The target is an NYN domain-containing protein, or possibly just one domain of it.

Target sequence: MKTIVLIDGGHLRVLARQAGLIYDADLIEAVGLGCVDRAEALIRIQYYDCVPFNGVVRLPVTGVERDFAGTDRWLYDLSERDYMMVRLGTLKFRGFKPRALPLAPGLTDDDFRPDFEQRGLDLRIGLDIADIVSQRSAERLIWVTGDPGLAPAFEHARQRGLQVIVVTFPGQRVPPELLWAADVNRRMEWPAN

The binder is an antibody Fv, starting from these chains: VH: QVQLKQSGAELMKPGASVKISCKATGYNVASSYMEWVKQRPGHGLEWIGEILPSEDIINYNEKFKGKATLTADTSSNTAYMQLSSLTSEDSAVYYCARGFDLDYYRFGNGAFEFWGQGTSVTVSS VL: DIQLTQSPASLSASVGETVTITCRASGNAYDHIAWYQQKQGKSPQLLVYNADKLADGVPSRFSGSGSGTQYSLKINSLQPEDFGNYYCQHVNNARQTFGGGTKLELK

Computed backbone of the complex, before any changes:
Amino acid sequence: MKTIVLIDGGHLRVLARQAGLIYDADLIEAVGLGCVDRAEALIRIQYYDCVPFNGVVRLPVTGVERDFAGTDRWLYDLSERDYMMVRLGTLKFRGFKPRALPLAPGLTDDDFRPDFEQRGLDLRIGLDIADIVSQRSAERLIWVTGDPGLAPAFEHARQRGLQVIVVTFPGQRVPPELLWAADVNRRMEWPAN
Amino acid sequence: QVQLKQSGAELMKPGASVKISCKATGYNVASSYMEWVKQRPGHGLEWIGEILPSEDIINYNEKFKGKATLTADTSSNTAYMQLSSLTSEDSAVYYCARGFDLDYYRFGNGAFEFWGQGTSVTVSS
Amino acid sequence: DIQLTQSPASLSASVGETVTITCRASGNAYDHIAWYQQKQGKSPQLLVYNADKLADGVPSRFSGSGSGTQYSLKINSLQPEDFGNYYCQHVNNARQTFGGGTKLELK
Repeated sequence: MKTIVLIDGGHLRVLARQAGLIYDADLIEAVGLGCVDRAEALIRIQYYDCVPFNGVVRLPVTGVERDFAGTDRWLYDLSERDYMMVRLGTLKFRGFKPRALPLAPGLTDDDFRPDFEQRGLDLRIGLDIADIVSQRSAERLIWVTGDPGLAPAFEHARQRGLQVIVVTFPGQRVPPELLWAADVNRRMEWPAN
Repeated sequence: QVQLKQSGAELMKPGASVKISCKATGYNVASSYMEWVKQRPGHGLEWIGEILPSEDIINYNEKFKGKATLTADTSSNTAYMQLSSLTSEDSAVYYCARGFDLDYYRFGNGAFEFWGQGTSVTVSS
Repeated sequence: DIQLTQSPASLSASVGETVTITCRASGNAYDHIAWYQQKQGKSPQLLVYNADKLADGVPSRFSGSGSGTQYSLKINSLQPEDFGNYYCQHVNNARQTFGGGTKLELK
């Protein structure tokens, strides 16, 4: 059966750090390839993440300007790998949030963390699923995520005759809504890293 | 300003255990990674592990599993490292350092910007 | 894990000279390289992050560069306070590694 893998980079990254694994292009590729069964014909691995933020913002207590800079070479390298399609949203700076509550007296800039919103990523995933459905470019979708918020897009695919597989890892906390959107829960061991 | 203050030097006997403290000021230890680093004379820097207290996450360098135990007391804003079954090879300076956000590659400086002053541990023969 | 090899292990130079220290990674580090200075009896201090970004308060005579497996720290016009040890670090989300260090001595 023709199969497309969709990887939520934000969730996979969190799971990798909790598992003590290096998060890089090699891990992402190994997960994408490793979640496919021998009987499945892999068409593409679609990896979803955001463009790095580069900009100057004012810190919340002192008002000092700080340059935020990310890196993108690993995304470029990932995009060159066989089967890999990198799909990118953007980051919108939304100001600062307290790192913890309740706030301690004598706040400093370091009591806060930057608050970024991922813009356009969920819409991108939903549109990509709709295109796969309308073009019949796959018969199975494999979803690597911990976020049930996209369940409606996968339910749409199921209603149109595609099989939906959710991949889960050892120790992952799996919301029931995620499992309800899938035909199969495929439990996967982490690749060696 | 972020500051990390470590407990003082320790002279220990072989086979004993020692617990090093790292008190943070200027931020809440519960919501940031705390890193631990070993430095032996002539051997450079060696990462021991990290703790994120709010999520109960602890990662160790495989070399230090069973040797080091990382804990934190969020009410005192202090992280701890215990070294067990001390040998002469454990004689070193030990540093705590504030780690970086998971998203360092997207919008942050992926580096240890704030370090404690170091704690010297000497294991007698 | 990515292993880091620093060279040279030690280096003698005079005040006013320009020196370059290299850090070779056993695999692609994706610009996730930090550089630290450590003066005798002191904790390490961050100089460079993300391969080429200067940390706050670090003099502009320091610069980082490189990509892939090859990274460098350059110190233009050495000052007396620049002598000490230098370490590179491969930064990642789980397991940190450091180079073996470079001792920079006054000639």

The site spans helices bearing R13, R17, R73, W74 and D110, strands bearing D49, F68, L91, R113 and F116, and loops bearing I22, F53, T71 and R99. Binder residues always carry VH or VL, and unlabelled residues are the target's. Numbering runs sequentially along each chain, not by an antibody scheme. All structures here are models, and their binding effects are computed rather than measured.

Is VH Y104→D likely to strengthen binding? This CDR-H3 tyrosine has no steady contact with the target.

Result: No, it probably weakens it greatly, and the mutant finds no reliable binding pose. Lost contacts cannot explain this, though the tyrosine may support the loop's shape.

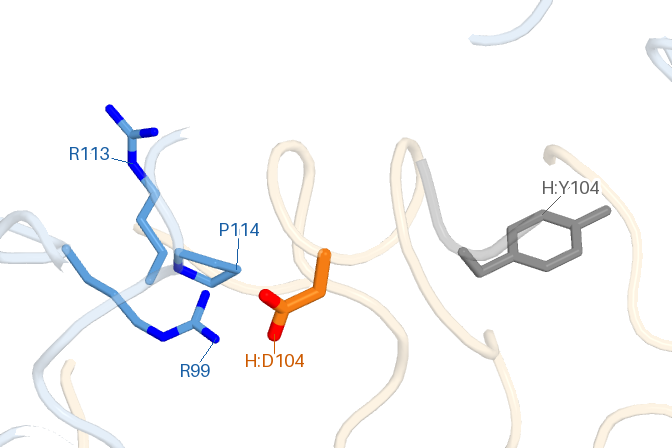
VH Y104→D on the earlier design's pose near R99, R113 and P114, with old side chains gray, new ones orange and target residues blue. In every panel, a dashed line is a polar contact in that particular model; the text counts only contacts that most of the models share.

Is the mutant with VH S32→Y and VH L102→E predicted to bind better, worse or the same? The serine makes no steady contact, while the leucine rests against R13, V14 and R17.

Result: Better, so both mutations are kept. The tyrosine packs against R99 and hydrogen-bonds to it. The glutamate forms a salt bridge with R113 and holds R17 through packing and a backbone hydrogen bond. Both plausibly suit this arginine-rich surface, though their effects cannot be separated.

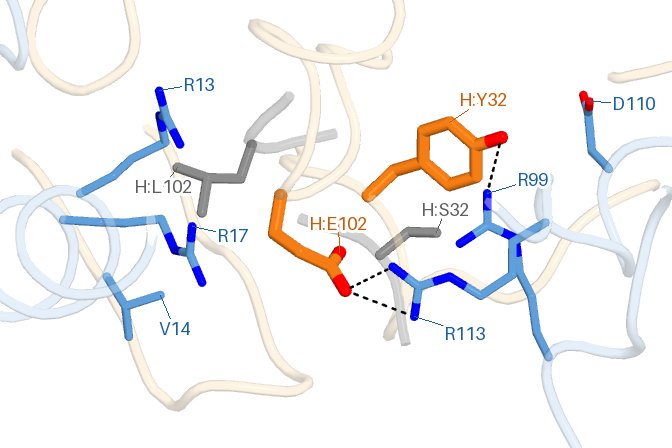
VH S32→Y and VH L102→E with R13, V14, R17, R99, D110 and R113.

Is VH R106→Y with VL K53→N a predicted upgrade? The arginine lies against L91 and shares a backbone hydrogen bond with F53. The lysine rests on A69.

Result: Yes, an upgrade, and both carry forward. The tyrosine keeps the arginine's contacts, packs against D49 and C50, and hydrogen-bonds to D49. The asparagine only grazes A69. A neutral ring may fill this spot better, and shedding positive charge may also help near the target's arginines.

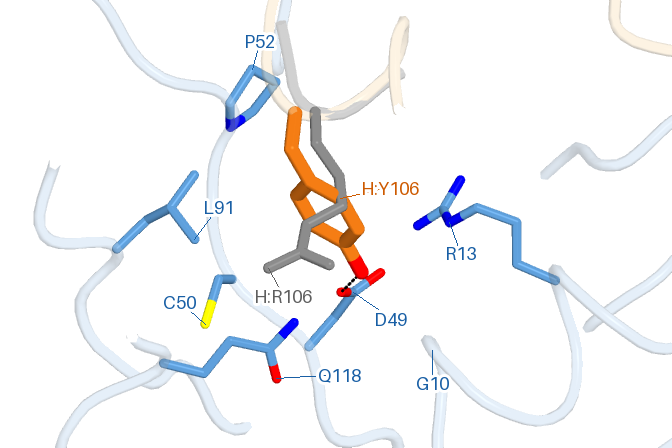
VH R106→Y with R13, D49, C50 and L91.

What happens to predicted binding with VH S54→K and VL H32→F? The serine has no regular partner, and the histidine just brushes T71 and W74.

Result: Binding probably improves, and both join the best design so far. The phenylalanine sits against T71 and W74, while the lysine lands near the like-charged R99. Better hydrophobic packing seems the likelier cause, but neither mutation is tested alone.

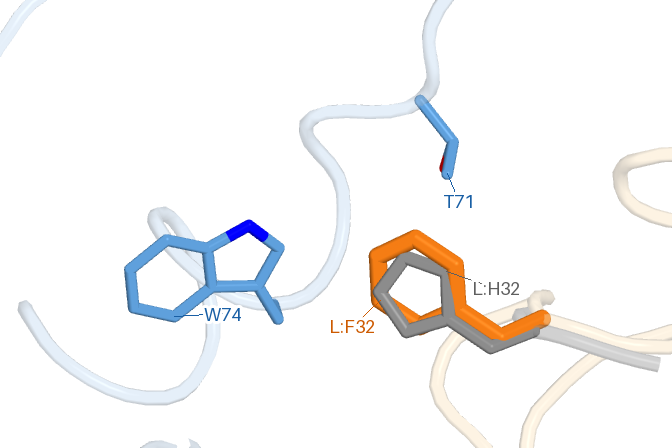
VL H32→F with T71 and W74.

Good or bad for predicted binding: VH Y104→D, now in this updated design? The tyrosine still has no steady target contact.

Result: Bad, so the tyrosine stays. The aspartate only skims R99, and VH E55 loses its salt bridge to R17, although VH E35 gains one. Setbacks in both backgrounds suggest that the tyrosine has a structural role, or that this position tolerates a negative charge poorly.

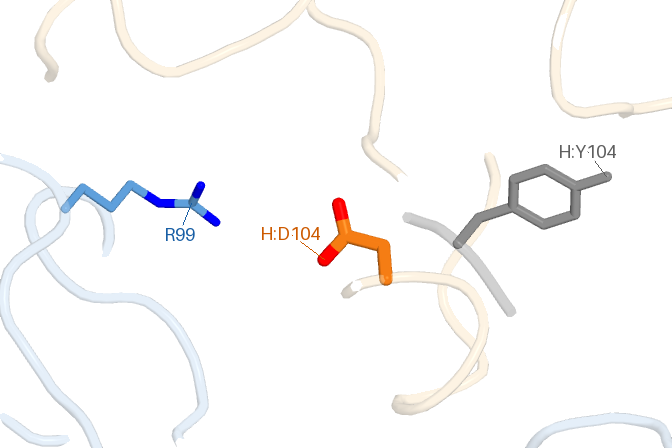
VH Y104→D with R99.

Does VH L52→N with VL Q96→H favour or disfavour binding in the model? Neither original residue touches the target consistently.

Result: Disfavours it, and the pair is dropped. The replacements make no steady contact either, so the cause is unclear. R17 trades VH E55 and VH I57 for other partners, hinting at an indirect shift of the loops.

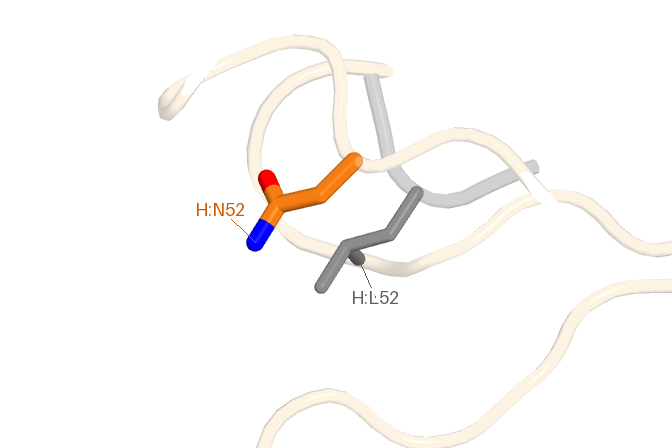
VH L52→N, with no target residue close enough to draw.

Is VH Y106→S with VL A94→S likely to strengthen binding? The tyrosine packs against R13, D49, C50 and L91, and hydrogen-bonds to D49 and the F53 backbone. The alanine lies along G20, L21 and I22.

Result: No, it probably weakens it greatly, and neither is kept. VH S106 retains only the backbone bond, while VL S94 hydrogen-bonds to the backbone of G20, L21 and I22. Those new bonds apparently cannot make up for the space the ring leaves empty.

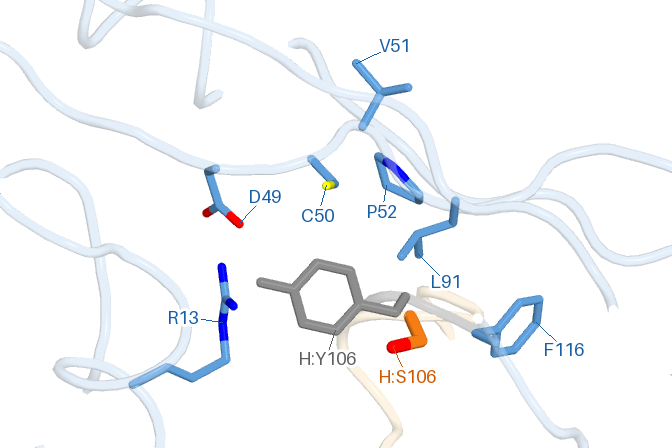
VH Y106→S with R13, D49, C50 and L91.

Compared with the best design so far, is VH E102→A with VH F107→L predicted to bind better, worse or the same? The glutamate's backbone hydrogen-bonds to R17. The phenylalanine nestles among F53, V57, F68, F93, F96, P114 and F116.

Result: Worse, so both are discarded. The alanine keeps the backbone bond, but the leucine ends up against Y23 and W74. Leaving the aromatic cluster is the likely cost, although the lost negative charge could contribute.

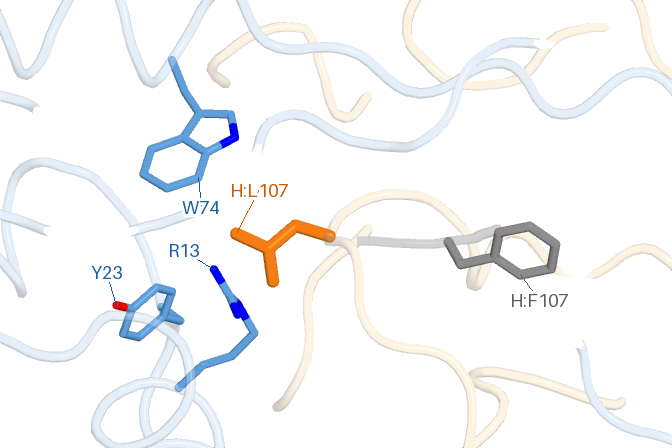
VH F107→L with R13, Y23 and W74, the old binder overlaid on the new pose.

Is VH Y106→A with VL D31→P a predicted upgrade? The tyrosine sits among R13, D49, C50 and L91, bonded to D49 and the F53 backbone. The aspartate touches T71 and forms a salt bridge with R73.

Result: No, a large downgrade, and it is set aside. No dependable pose emerges. Removing the ring again looks costly, but proline also gives up the salt bridge and may distort CDR-L1.

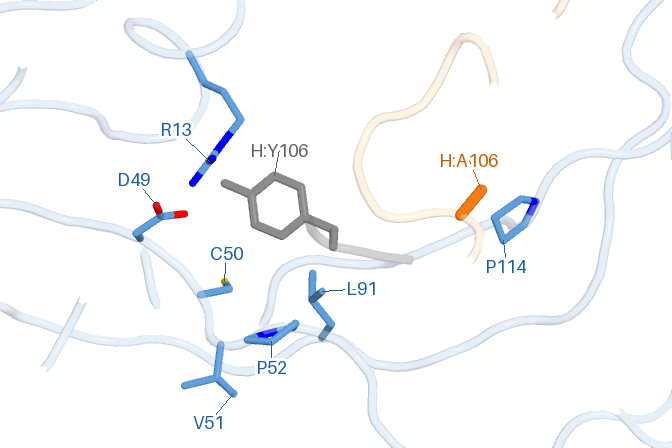
VH Y106→A on the earlier design's pose, with R13, D49, C50 and L91.

What happens to predicted binding with VH N59→R and VH Y105→H? The asparagine hardly reaches G20. The tyrosine packs against R13, P52 and W74 and hydrogen-bonds to the C50 backbone.

Result: Binding probably deteriorates, so neither stays. The arginine bonds to the R17 backbone, but the histidine keeps only R13. The smaller ring may not span this patch, and extra positive charge near R17 may be unwelcome.

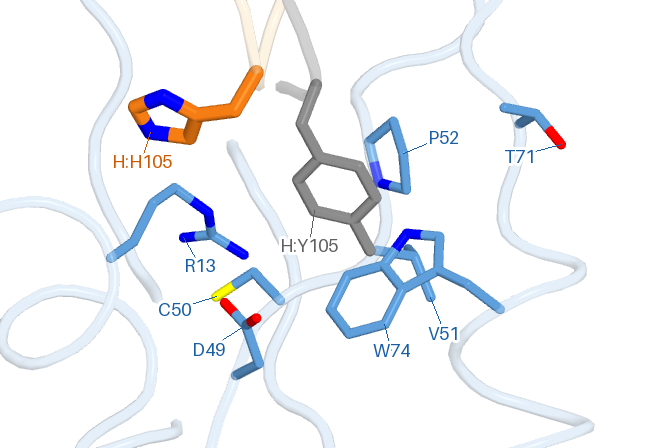
VH Y105→H with R13, C50, P52 and W74.

Good or bad for predicted binding: VH E55→L? The glutamate forms a salt bridge with R17.

Result: Neither good nor bad, and the glutamate stays. The leucine only grazes R17, so this salt bridge seems dispensable, perhaps because water competes for both charges.

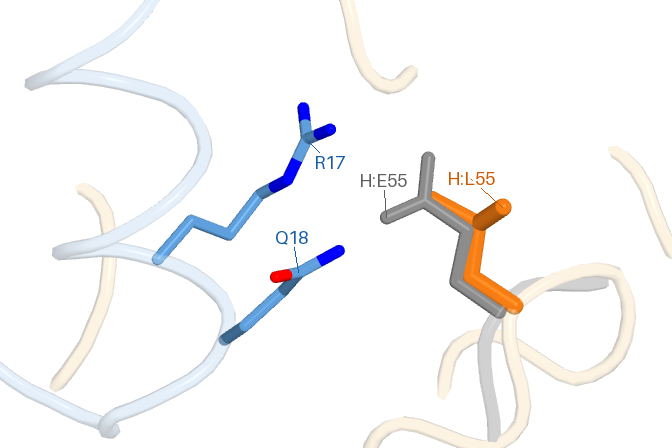
VH E55→L with R17 and Q18.

Does VH G26→D with VH F107→Y favour or disfavour binding in the model? The glycine's backbone hydrogen-bonds to T108, and the phenylalanine occupies the aromatic cluster around F68 and F116.

Result: Neither, it seems, and they are not adopted. The aspartate keeps the bond and also packs against T108. The tyrosine retains F68, P114 and F116, loses the rest of the cluster, and gains a backbone bond to A69. Another aromatic ring appears tolerable here, though gains and losses may cancel.

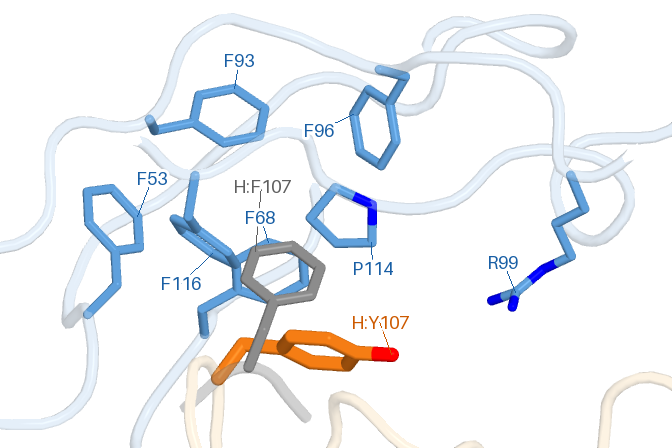
VH F107→Y with F53, F68, F96, P114 and F116.

Is VL N50→Q with VL N93→H likely to strengthen binding? VL N50 rests on T71 and hydrogen-bonds to the A69 backbone. VL N93 packs against I22 and Y23 and bonds to the backbone of L21 and Y23.

Result: No, it probably weakens it, so both asparagines remain. The glutamine merely brushes A69, G70 and T71, and the histidine lies against R17. The hydrogen bonds vanish at both positions, suggesting that the short amides fit the target's backbone better.

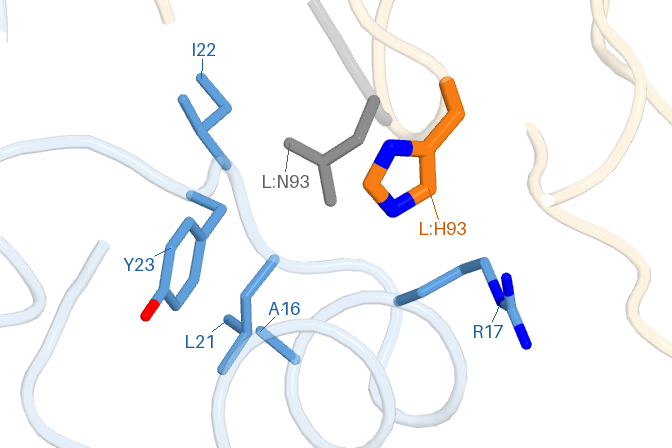
VL N93→H with R17, L21, I22 and Y23.

Is VH D101→S predicted to bind better, worse or the same? The aspartate lies against R99 and forms a salt bridge with it.

Result: The same, and the aspartate stays. The serine hydrogen-bonds to R99, so a neutral polar partner seems sufficient.

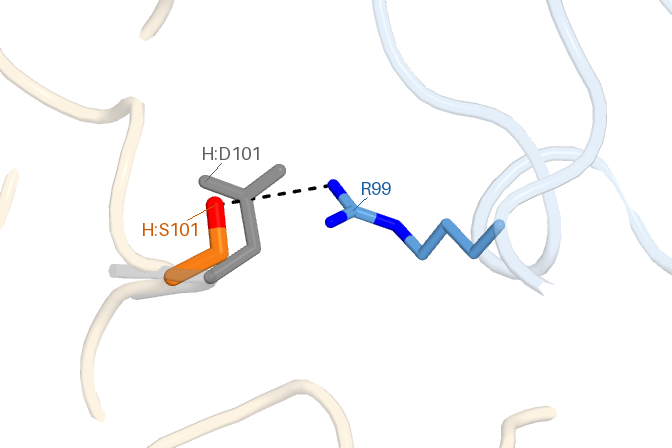
VH D101→S with R99.

Is VH F100→P a predicted upgrade? This CDR-H3 phenylalanine has no steady target contact.

Result: Yes, an upgrade, and it is kept. The proline has no steady contact either, but VH Y105 gains a hydrogen bond to W74 and VH Y106 one to R13, while some other hydrogen bonds disappear. Proline may stiffen the loop in a useful shape.

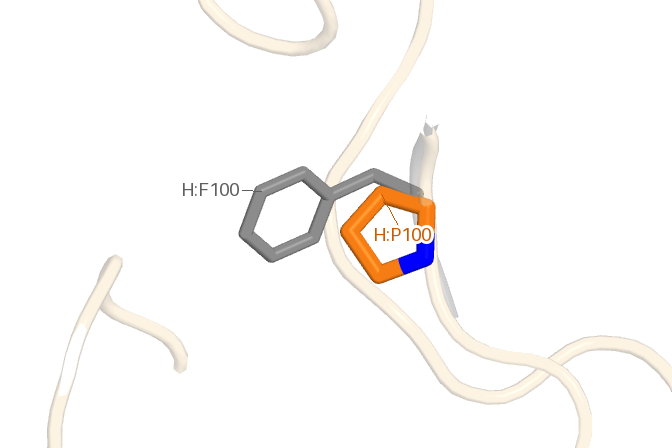
VH F100→P, with no target residue close enough to draw.

This mutant is the best design overall, with a confidently modelled interface and far better predicted binding than the start. It carries VH S32→Y, VH S54→K, VH F100→P, VH L102→E, VH R106→Y, VL H32→F and VL K53→N.

Final sequences: VH: QVQLKQSGAELMKPGASVKISCKATGYNVASYYMEWVKQRPGHGLEWIGEILPKEDIINYNEKFKGKATLTADTSSNTAYMQLSSLTSEDSAVYYCARGPDEDYYYFGNGAFEFWGQGTSVTVSS VL: DIQLTQSPASLSASVGETVTITCRASGNAYDFIAWYQQKQGKSPQLLVYNADNLADGVPSRFSGSGSGTQYSLKINSLQPEDFGNYYCQHVNNARQTFGGGTKLELK

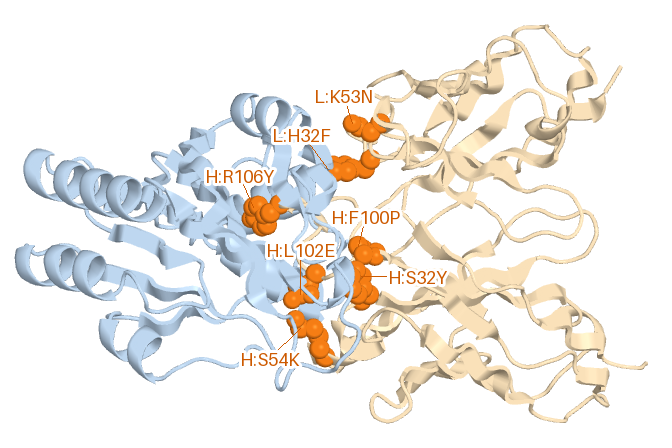
The final complex, with the target pale blue, the binder pale orange and the mutated side chains as orange spheres.

What does this target want from a binder? The predictions favour an aromatic CDR-H3, with VH Y105 across R13, P52 and W74, VH Y106 against D49, C50 and L91, and phenylalanine or tyrosine at VH 107 beside F68 and F116. They also favour VH Y32 at R99, VH E102 near R17, VL F32 on W74, and backbone-binding asparagines at VL 50 and VL 93. All of these preferences come from paired mutations, so individual credit is uncertain.

Single mutations support proline at VH 100 and argue against replacing VH Y104 with aspartate, though neither position touches the target steadily in the final design. The salt bridges from VH E55 and VH D101 each look optional. Above all, the predictions discourage shrinking the CDR-H3 rings or assuming that a residue without target contacts is free to change.